# Designing a minibinder against a DUF1254 domain-containing protein

The target is a bacterial DUF1254 domain-containing protein: MAASASPASAQLASFASRGEPDLATVRAATDRFRDVNVALAEGYVREPMNLCDTAEMMGRPAELGVMGIHYFRPDLLGITGPPNPRVNGTGTHTDFTRPSILIYEPQADGSLQLVAVENLVFIAAWEAAGNTAPPTFMGKSYDLMADDPATAVDEAHMFEPHYDLHVWLYRENPNGLFAQFNPNATCAHHTQPAAHSH

The starting binder is: MKEEEYMKIYYESAKPMLKELLEKHGKPELIKEVDWDDPEALLAFAEELAESEEIKHKAFFMEIYRVIKYYVENYLR

Structure prediction before any mutation:
């Protein structure tokens, strides 16, 4: 009865009480999305603005690198029509084994390489569910994303204010596993449809 | 959710966001010159802006423009 739990046993009990998957579990659950066609078949859709997001586009130092191309799963986000003027959502989904967002890097040959996974909750829905703090994953609080009215930048990508977190499972990130931008990724090979000039 | 429904949500958001951009950072008088309920008129207006002198916040405008263009061309024609 008096035998104390080892440090490893206490750590395992802590993980169990939080109900979070570990990174190996997240990796195993998401590896099939290396093939973007698997993601499309499972209901992910490309972000409609077809952006490959960079730190520079968001008014941040260019050496931070890029975020990449987003593929969203609208059912996990609970996407709704706007209250004007922004896209909103009702989802409170934070399970990284079923990420609501996949992040791809465009390649020189025109293909897409999976580089990160992401979850996102809209603040209004998160608070309506009774939460008073951002969600967390492995002790990291999600980042607050909202347009700053004093800037020229679309920080929230047409979304209502939200919390999100990137996890760079598929590309080493010198800025850290949870950083918004990765200098080891690039948007250099991304093409946008040309604006119709005629 | 089907792709068209998802894209429509972005299209319907792009309209008030473009109004907001025109009011805040550019030419609020232009809001009255657009039939916001006519998708082809809206797209023609956005194309004219894309070809004109640079509006403030051009990159943000171009994001909105791409949403409008994609939806009109792929789902309304």
């Amino acid at each position: 009865m008096a035998a104390s739990a080892s440090p490893a046993s206490a750590q395992l009990a802590s993980f169990a009480s939080r109900g979070e998957p570990d990174l190996a579990t997240v990796r195993a659950a998401t590896d099939r999305f290396r093939d973007v066609n698997v993601a499309l078949a499972e209901g992910y859709v490309r972000e409609p603005m077809n952006l490959c997001d960079t730190a520079e586009m968001m008014g941040r130092p260019a050496e931070l690198g890029v975020m990449g191309i987003h593929y969203f799963r609208p059912d996990l986000l609970g996407i709704t029509g706007p209250p004007n003027p922004r896209v909103n959502g009702t989802g409170t989904h934070t399970d990284f084994t079923r990420p609501s967002i996949l992040i791809y890097e465009p390649q020189a040959d025109g293909s897409l390489q999976l580089v990160a996974v992401e979850n996102l909750v809209f603040i209004a829905a998160w608070e309506a569910a009774g939460n008073t703090a951002p969600p967390t994953f492995m002790g990291k609080s999600y980042d607050l994303m909202a347009d700053d009215p004093a800037t020229a930048v679309d920080e929230a990508h047409m979304f209502e204010p939200h919390y999100d977190l990137h996890v760079w499972l598929y590309r080493e990130n010198p800025n850290g596993l949870f950083a918004q931008f990765n200098p080891n990724a690039t948007c250099a090979h991304h093409t946008q449809p040309a604006a119709h000039s005629h | 959710m089907k792709e068209e429904e998802y894209m429509k949500i972005y299209y319907e958001s792009a309209k008030p966001m473009l109004k907001e951009l025109l009011e805040k950072h550019g030419k609020p008088e232009l809001i009255k010159e657009v039939d916001w309920d006519d998708p082809e008129a809206l797209l023609a207006f956005a194309e004219e802006l894309a070809e004109s002198e640079e509006i403030k916040h051009k990159a943000f405008f171009m994001e909105i423009y791409r949403v409008i263009k994609y939806y009109v061309e792929n789902y309304l024609r």

All structures and effects on binding described here come from computational prediction, not from measurement.

## 1. K69H

Lys69, in the binder's helix 4, makes no steady contact with the target. What does histidine do there?

The mutation is predicted to be beneficial and is carried forward. His69 brushes target Ala194, His196 and Ser197, while binder Tyr65 gains a hydrogen bond to the backbone of target Ala195. A compact ring may suit this stretch better than a long, charged chain.

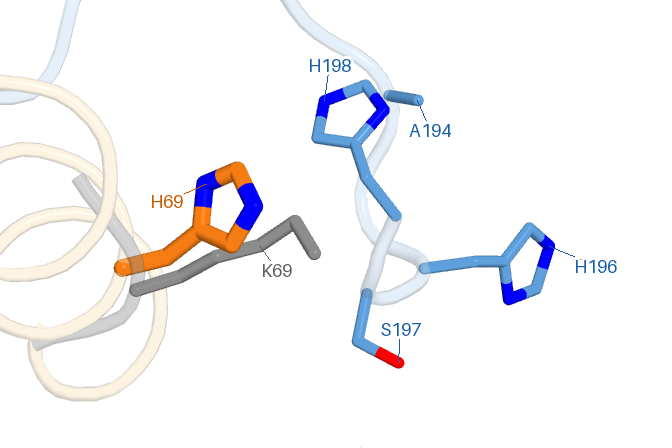
K69H beside target Ala194, His196, Ser197 and His198, with the old side chain gray, the new one orange and target residues blue. The close-ups each come from a single predicted structure, whose polar contacts are dashed; the text goes by what most predictions agree on, which may be fewer bonds.

## 2. E3V+Y65I

Binder Glu3, in helix 1, grazes target Val45, while Tyr65 rests on target Ala195 and hydrogen-bonds to its backbone. How do branched hydrophobic replacements fare?

The variant is expected to be a much weaker binder than the best design so far, and it cannot be placed reliably on the target. Losing the tyrosine's contacts may matter, but either mutation could be responsible.

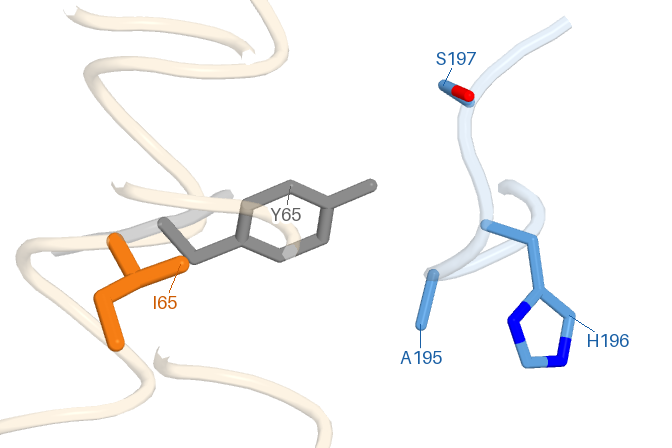
Y65I laid onto the earlier design's pose, near target Ala195, His196 and Ser197.

## 3. I9W+Y10T

In helix 1, binder Ile9 lies against target Ile79, Thr80, Gly81 and Val87, and Tyr10 against target Pro48, Val87, Met158 and Phe159. What happens when the first grows and the second shrinks?

The pair is predicted to be strongly deleterious, and no dependable binding mode emerges. Tryptophan may crowd the target loop, or threonine may fall short of the hydrophobic patch.

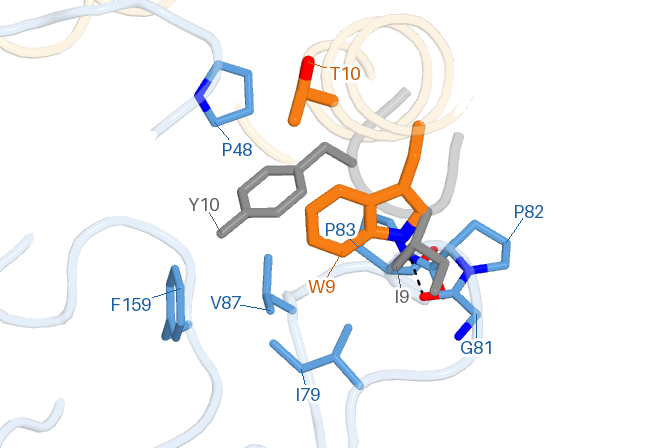
I9W+Y10T among target residues including Pro48, Ile79, Val87 and Phe159.

## 4. Y70H

Binder Tyr70, in helix 4, has no consistent partner on the target. Does a smaller ring matter?

The change is predicted to be neutral and is not kept. His70 finds no steady partner either, which probably explains the result.

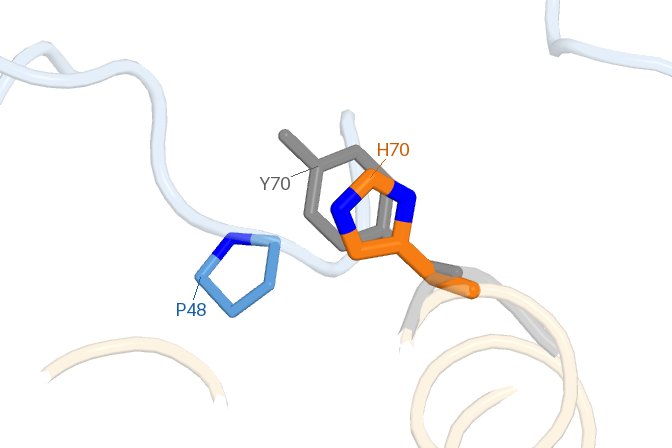
Y70H near target Pro48.

## 5. Y10W+S13E

Binder Tyr10 occupies the hydrophobic patch around target Met158, and Ser13, a turn along, touches target Arg86. What do a larger ring and a negative charge bring?

A much weaker binder is expected, with no reliable placement. Glutamate could in principle pair with the arginine, but either enlarged side chain might be too bulky here.

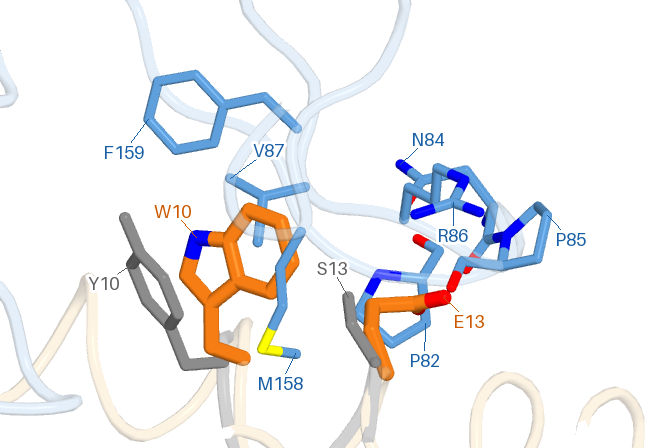
Y10W+S13E laid onto the earlier design's pose, with target residues including Arg86, Val87, Met158 and Phe159.

## 6. F60G+H69K

Phe60, in a binder loop, leans on target Asp154, while His69 skims target Ala194, His196 and Ser197. What follows from removing the phenyl ring and restoring lysine?

Together they are predicted to be deleterious. Gly60 only grazes target Asp154, Lys69 lightly touches target Ala195 and His196, and binder Tyr65 loses its hydrogen bond. Variant 1 makes the return to lysine a plausible cause.

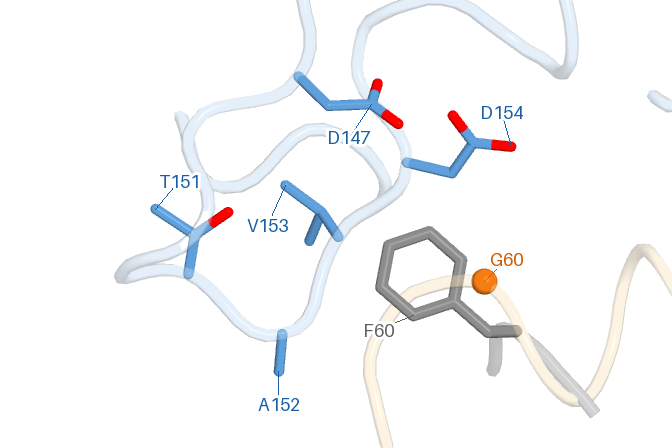
F60G near target Asp147, Thr151, Ala152, Val153 and Asp154.

## 7. F60G

What if binder Phe60, which rests against target Asp154, becomes glycine while His69 stays?

Alone, the mutation is predicted to be neutral, and it is not adopted. Gly60 brushes target Ala152, and helix 1 trades some contacts for others, including a salt bridge from binder Glu3 to target Arg46. The ring seems dispensable, which points to H69K as the problem in variant 6.

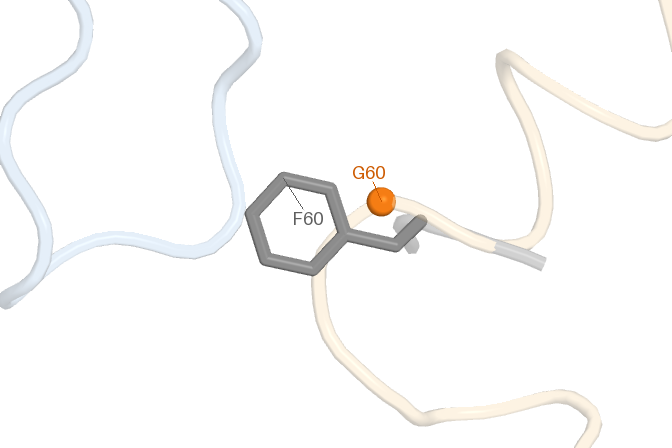
F60G, with the old binder laid onto the new pose and no target residue close enough to draw.

## 8. Y70A

Binder Tyr70 still lacks a steady target contact. What does trimming it to alanine do?

Binding is expected to stay about the same, so tyrosine remains. Ala70 just reaches target Pro48. Binder Tyr65 loses its hydrogen bond to target Ala195, suggesting that this bond alone does not explain the gain from K69H.

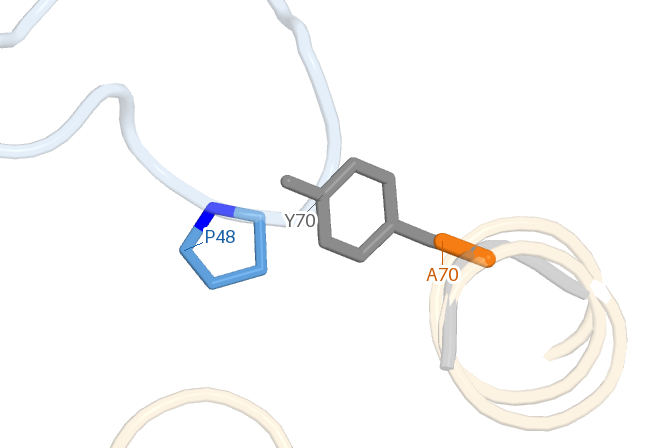
Y70A near target Pro48.

## 9. H69M

Binder His69 lightly touches target Ala194, His196 and Ser197. How does a flexible, nonpolar methionine compare?

It is predicted to be strongly deleterious, leaving the binder without a convincing docked position. Histidine outperforms both lysine and methionine, perhaps through its shape and polarity, though such faint contacts do not explain so large an effect.

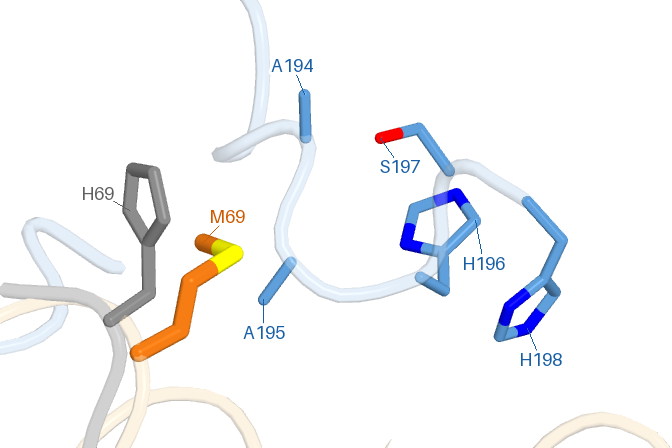
H69M beside target Ala194 through His198.

## 10. E20L+E73D

Binder Glu20, in helix 1, has no steady contact in the best design so far, and Glu73, in helix 4, grazes target His198. What comes of making one hydrophobic and shortening the other?

This variant is expected to be a weaker binder. Leu20 meets target Asp154, and Asp73 has no steady partner. The binder shifts, and its Lys24 gains a salt bridge to target Asp147, but its Tyr6 and Ile9 leave target Ile79. That lost hydrophobic packing may outweigh the gains, though neither mutation can be singled out.

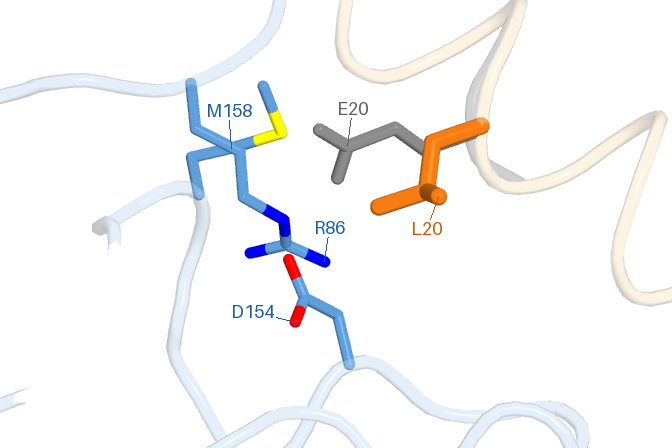
E20L near target Arg86, Asp154 and Met158, with the old binder laid onto the new pose.

## 11. E51S+F60H

Binder Glu51, in helix 3, hydrogen-bonds to target His196, and Phe60 contacts target Asp154. What do serine and histidine change?

The predicted effect is neutral, and neither is retained. Ser51 loses the bond and merely brushes target Ala195 and His196, while His60 maintains the contact with target Asp154. Neither original side chain appears essential.

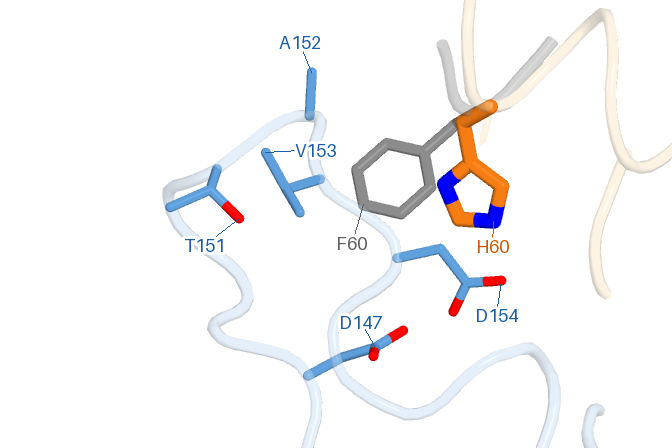
F60H near target Asp147, Thr151, Ala152, Val153 and Asp154.

## 12. Y10D

Binder Tyr10 nestles among target Pro48, Val87, Met158 and Phe159. How does aspartate fare in its place?

A far weaker binder is expected, and no trustworthy arrangement of the complex is found. Aspartate probably leaves the patch uncovered while bringing charge into nonpolar surroundings. Replacing Tyr10 may therefore have contributed in variants 3 and 5 too.

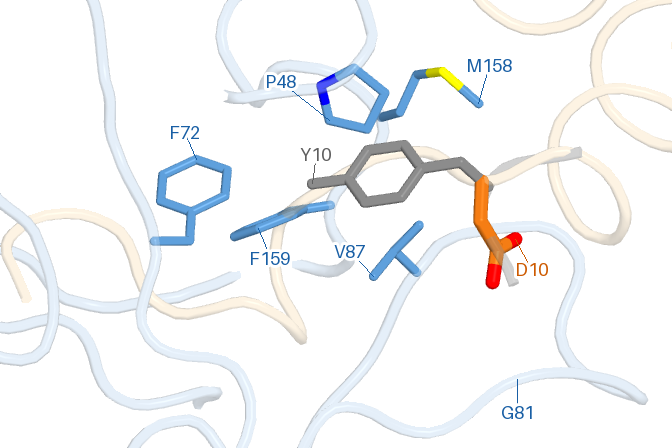
Y10D laid onto the earlier design's pose, with target residues including Pro48, Val87, Met158 and Phe159.

## 13. Y6L

Binder Tyr6, in helix 1, spreads across target Val45, Pro48, Phe72, Pro74 and Ile79. What happens with the smaller leucine?

The mutation is predicted to be strongly beneficial and joins K69H in the best design so far. Leu6 retains contact with target Pro48 and Phe72, and the binder repositions. Its Glu3 forms a salt bridge with target Arg46 and its Met7 reaches target Met49, while its His57 and Phe60 leave target Ala152 and Asp154. Leucine may let helix 1 settle more snugly against the target loop around Pro48.

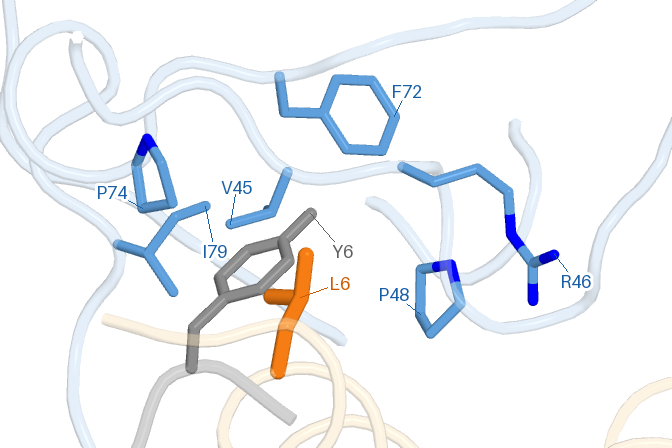
Y6L among target Val45, Arg46, Pro48, Phe72, Pro74 and Ile79.

## 14. F60G+Y70H

Binder Phe60 now lies against target Asp147 and Pro149, and Tyr70 against target Met49 and Pro193. What do these previously tried mutations do together in this setting?

A stronger binder is expected, and both are carried forward. Gly60 has no steady contact, while His70 keeps the tyrosine's partners and adds a hydrogen bond to the backbone of target Pro48. That bond may help, but neither mutation is isolated here. Each was predicted to be neutral earlier, so their value may depend on the shifted pose or on each other.

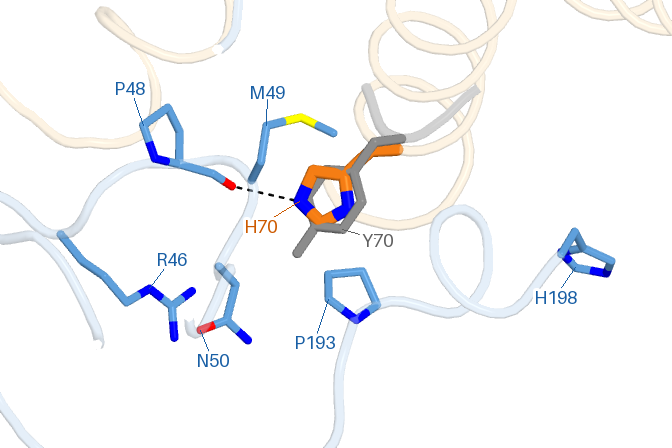
Y70H with target residues including Pro48, Met49 and Pro193.

## 15. Y10H+E63Q

Binder Tyr10 now contacts target Pro48, Met49, Val87, Met158 and Phe159, and Glu63, in helix 4, sits against target Asp154. What do a smaller ring and an uncharged amide do?

The combination is predicted to be deleterious. Gln63 hydrogen-bonds to target Asp147 and Asp154, but His10 loses target Met49 and Phe159, and binder Leu6 loses target Phe72. Poorer hydrophobic packing probably outweighs the new bonds, although the two effects are not separated.

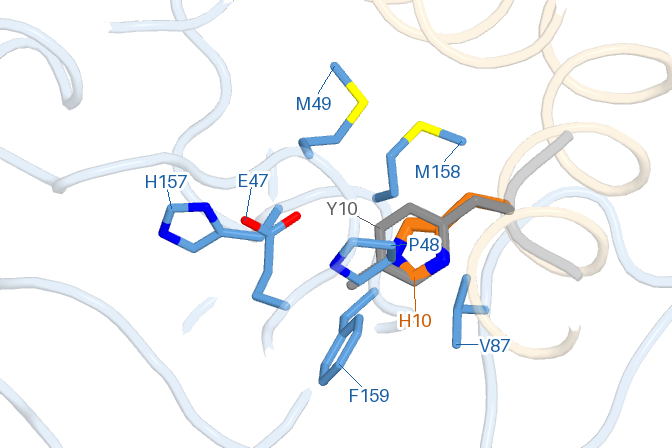
Y10H with target residues including Pro48, Met49, Val87, Met158 and Phe159.

## 16. V67L

Binder Val67, in helix 4, touches target Met49 and Met158. What does a longer hydrophobic side chain do?

The result is expected to be a weaker binder. Leu67 touches the same methionines, so the contacts do not explain the loss. Space may simply be tight.

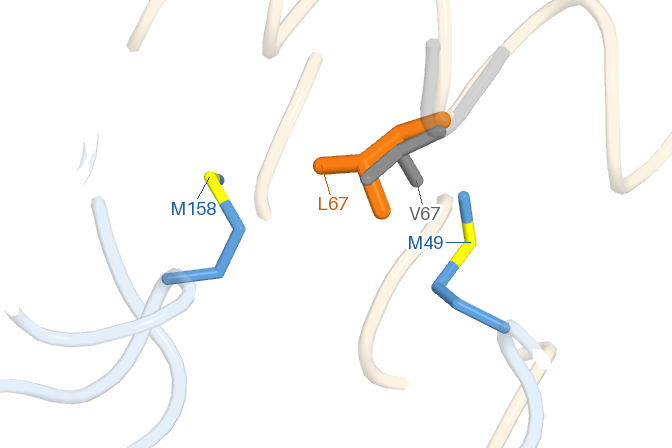
V67L beside target Met49 and Met158.

## 17. V67A

What if binder Val67, against target Met49 and Met158, shrinks instead?

Alanine is predicted to be neutral, so valine stays. Ala67 keeps only target Met158, binder Arg66 picks up target Met49, and binder His70 loses target Pro193. The position seems to tolerate less bulk more readily than more.

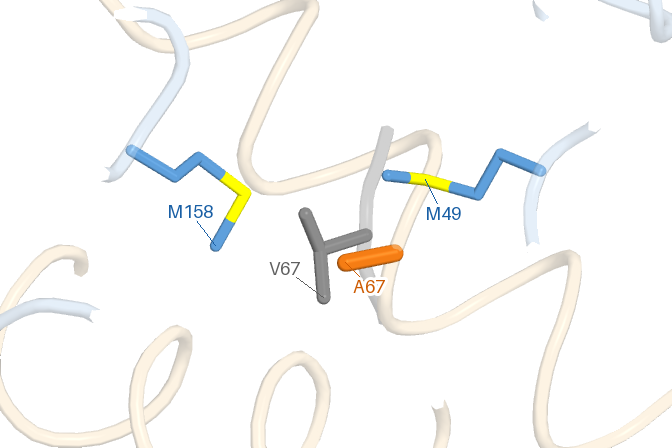
V67A beside target Met49 and Met158.

## What the target wants from a binder

The best design overall is variant 14, which carries Y6L+F60G+K69H+Y70H and is expected to be a much stronger binder than the start: MKEEELMKIYYESAKPMLKELLEKHGKPELIKEVDWDDPEALLAFAEELAESEEIKHKAGFMEIYRVIHHYVENYLR

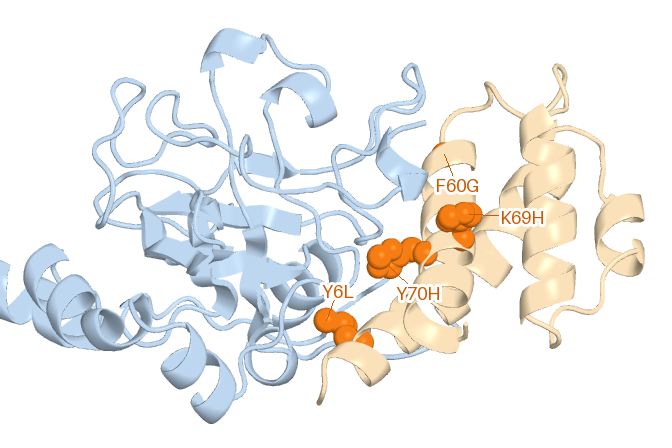
The final complex, with the target pale blue, the binder pale orange and side chains that differ from the start as orange spheres.

The predictions favor a largely hydrophobic face on the binder's helix 1. Tyrosine at position 10 covers target Pro48, Met49, Val87, Met158 and Phe159, and leucine is preferred to tyrosine at position 6, against target Pro48 and Phe72. Binder Met7, Ile9 and Met17 extend this face, and Glu3 pairs with target Arg46, though none of these is tested alone.

On helix 4, they favor histidine at 69, beside target Ala195, and valine or alanine at 67. In the final pose, histidine at 70, bonded to the backbone of target Pro48, is favored together with glycine at loop position 60.

The predictions argue against leucine at binder position 67, lysine or methionine at 69, and the pairs E3V+Y65I and E20L+E73D. They also favor leaving Tyr10 in place, since every variant that replaces it is expected to be a weaker binder.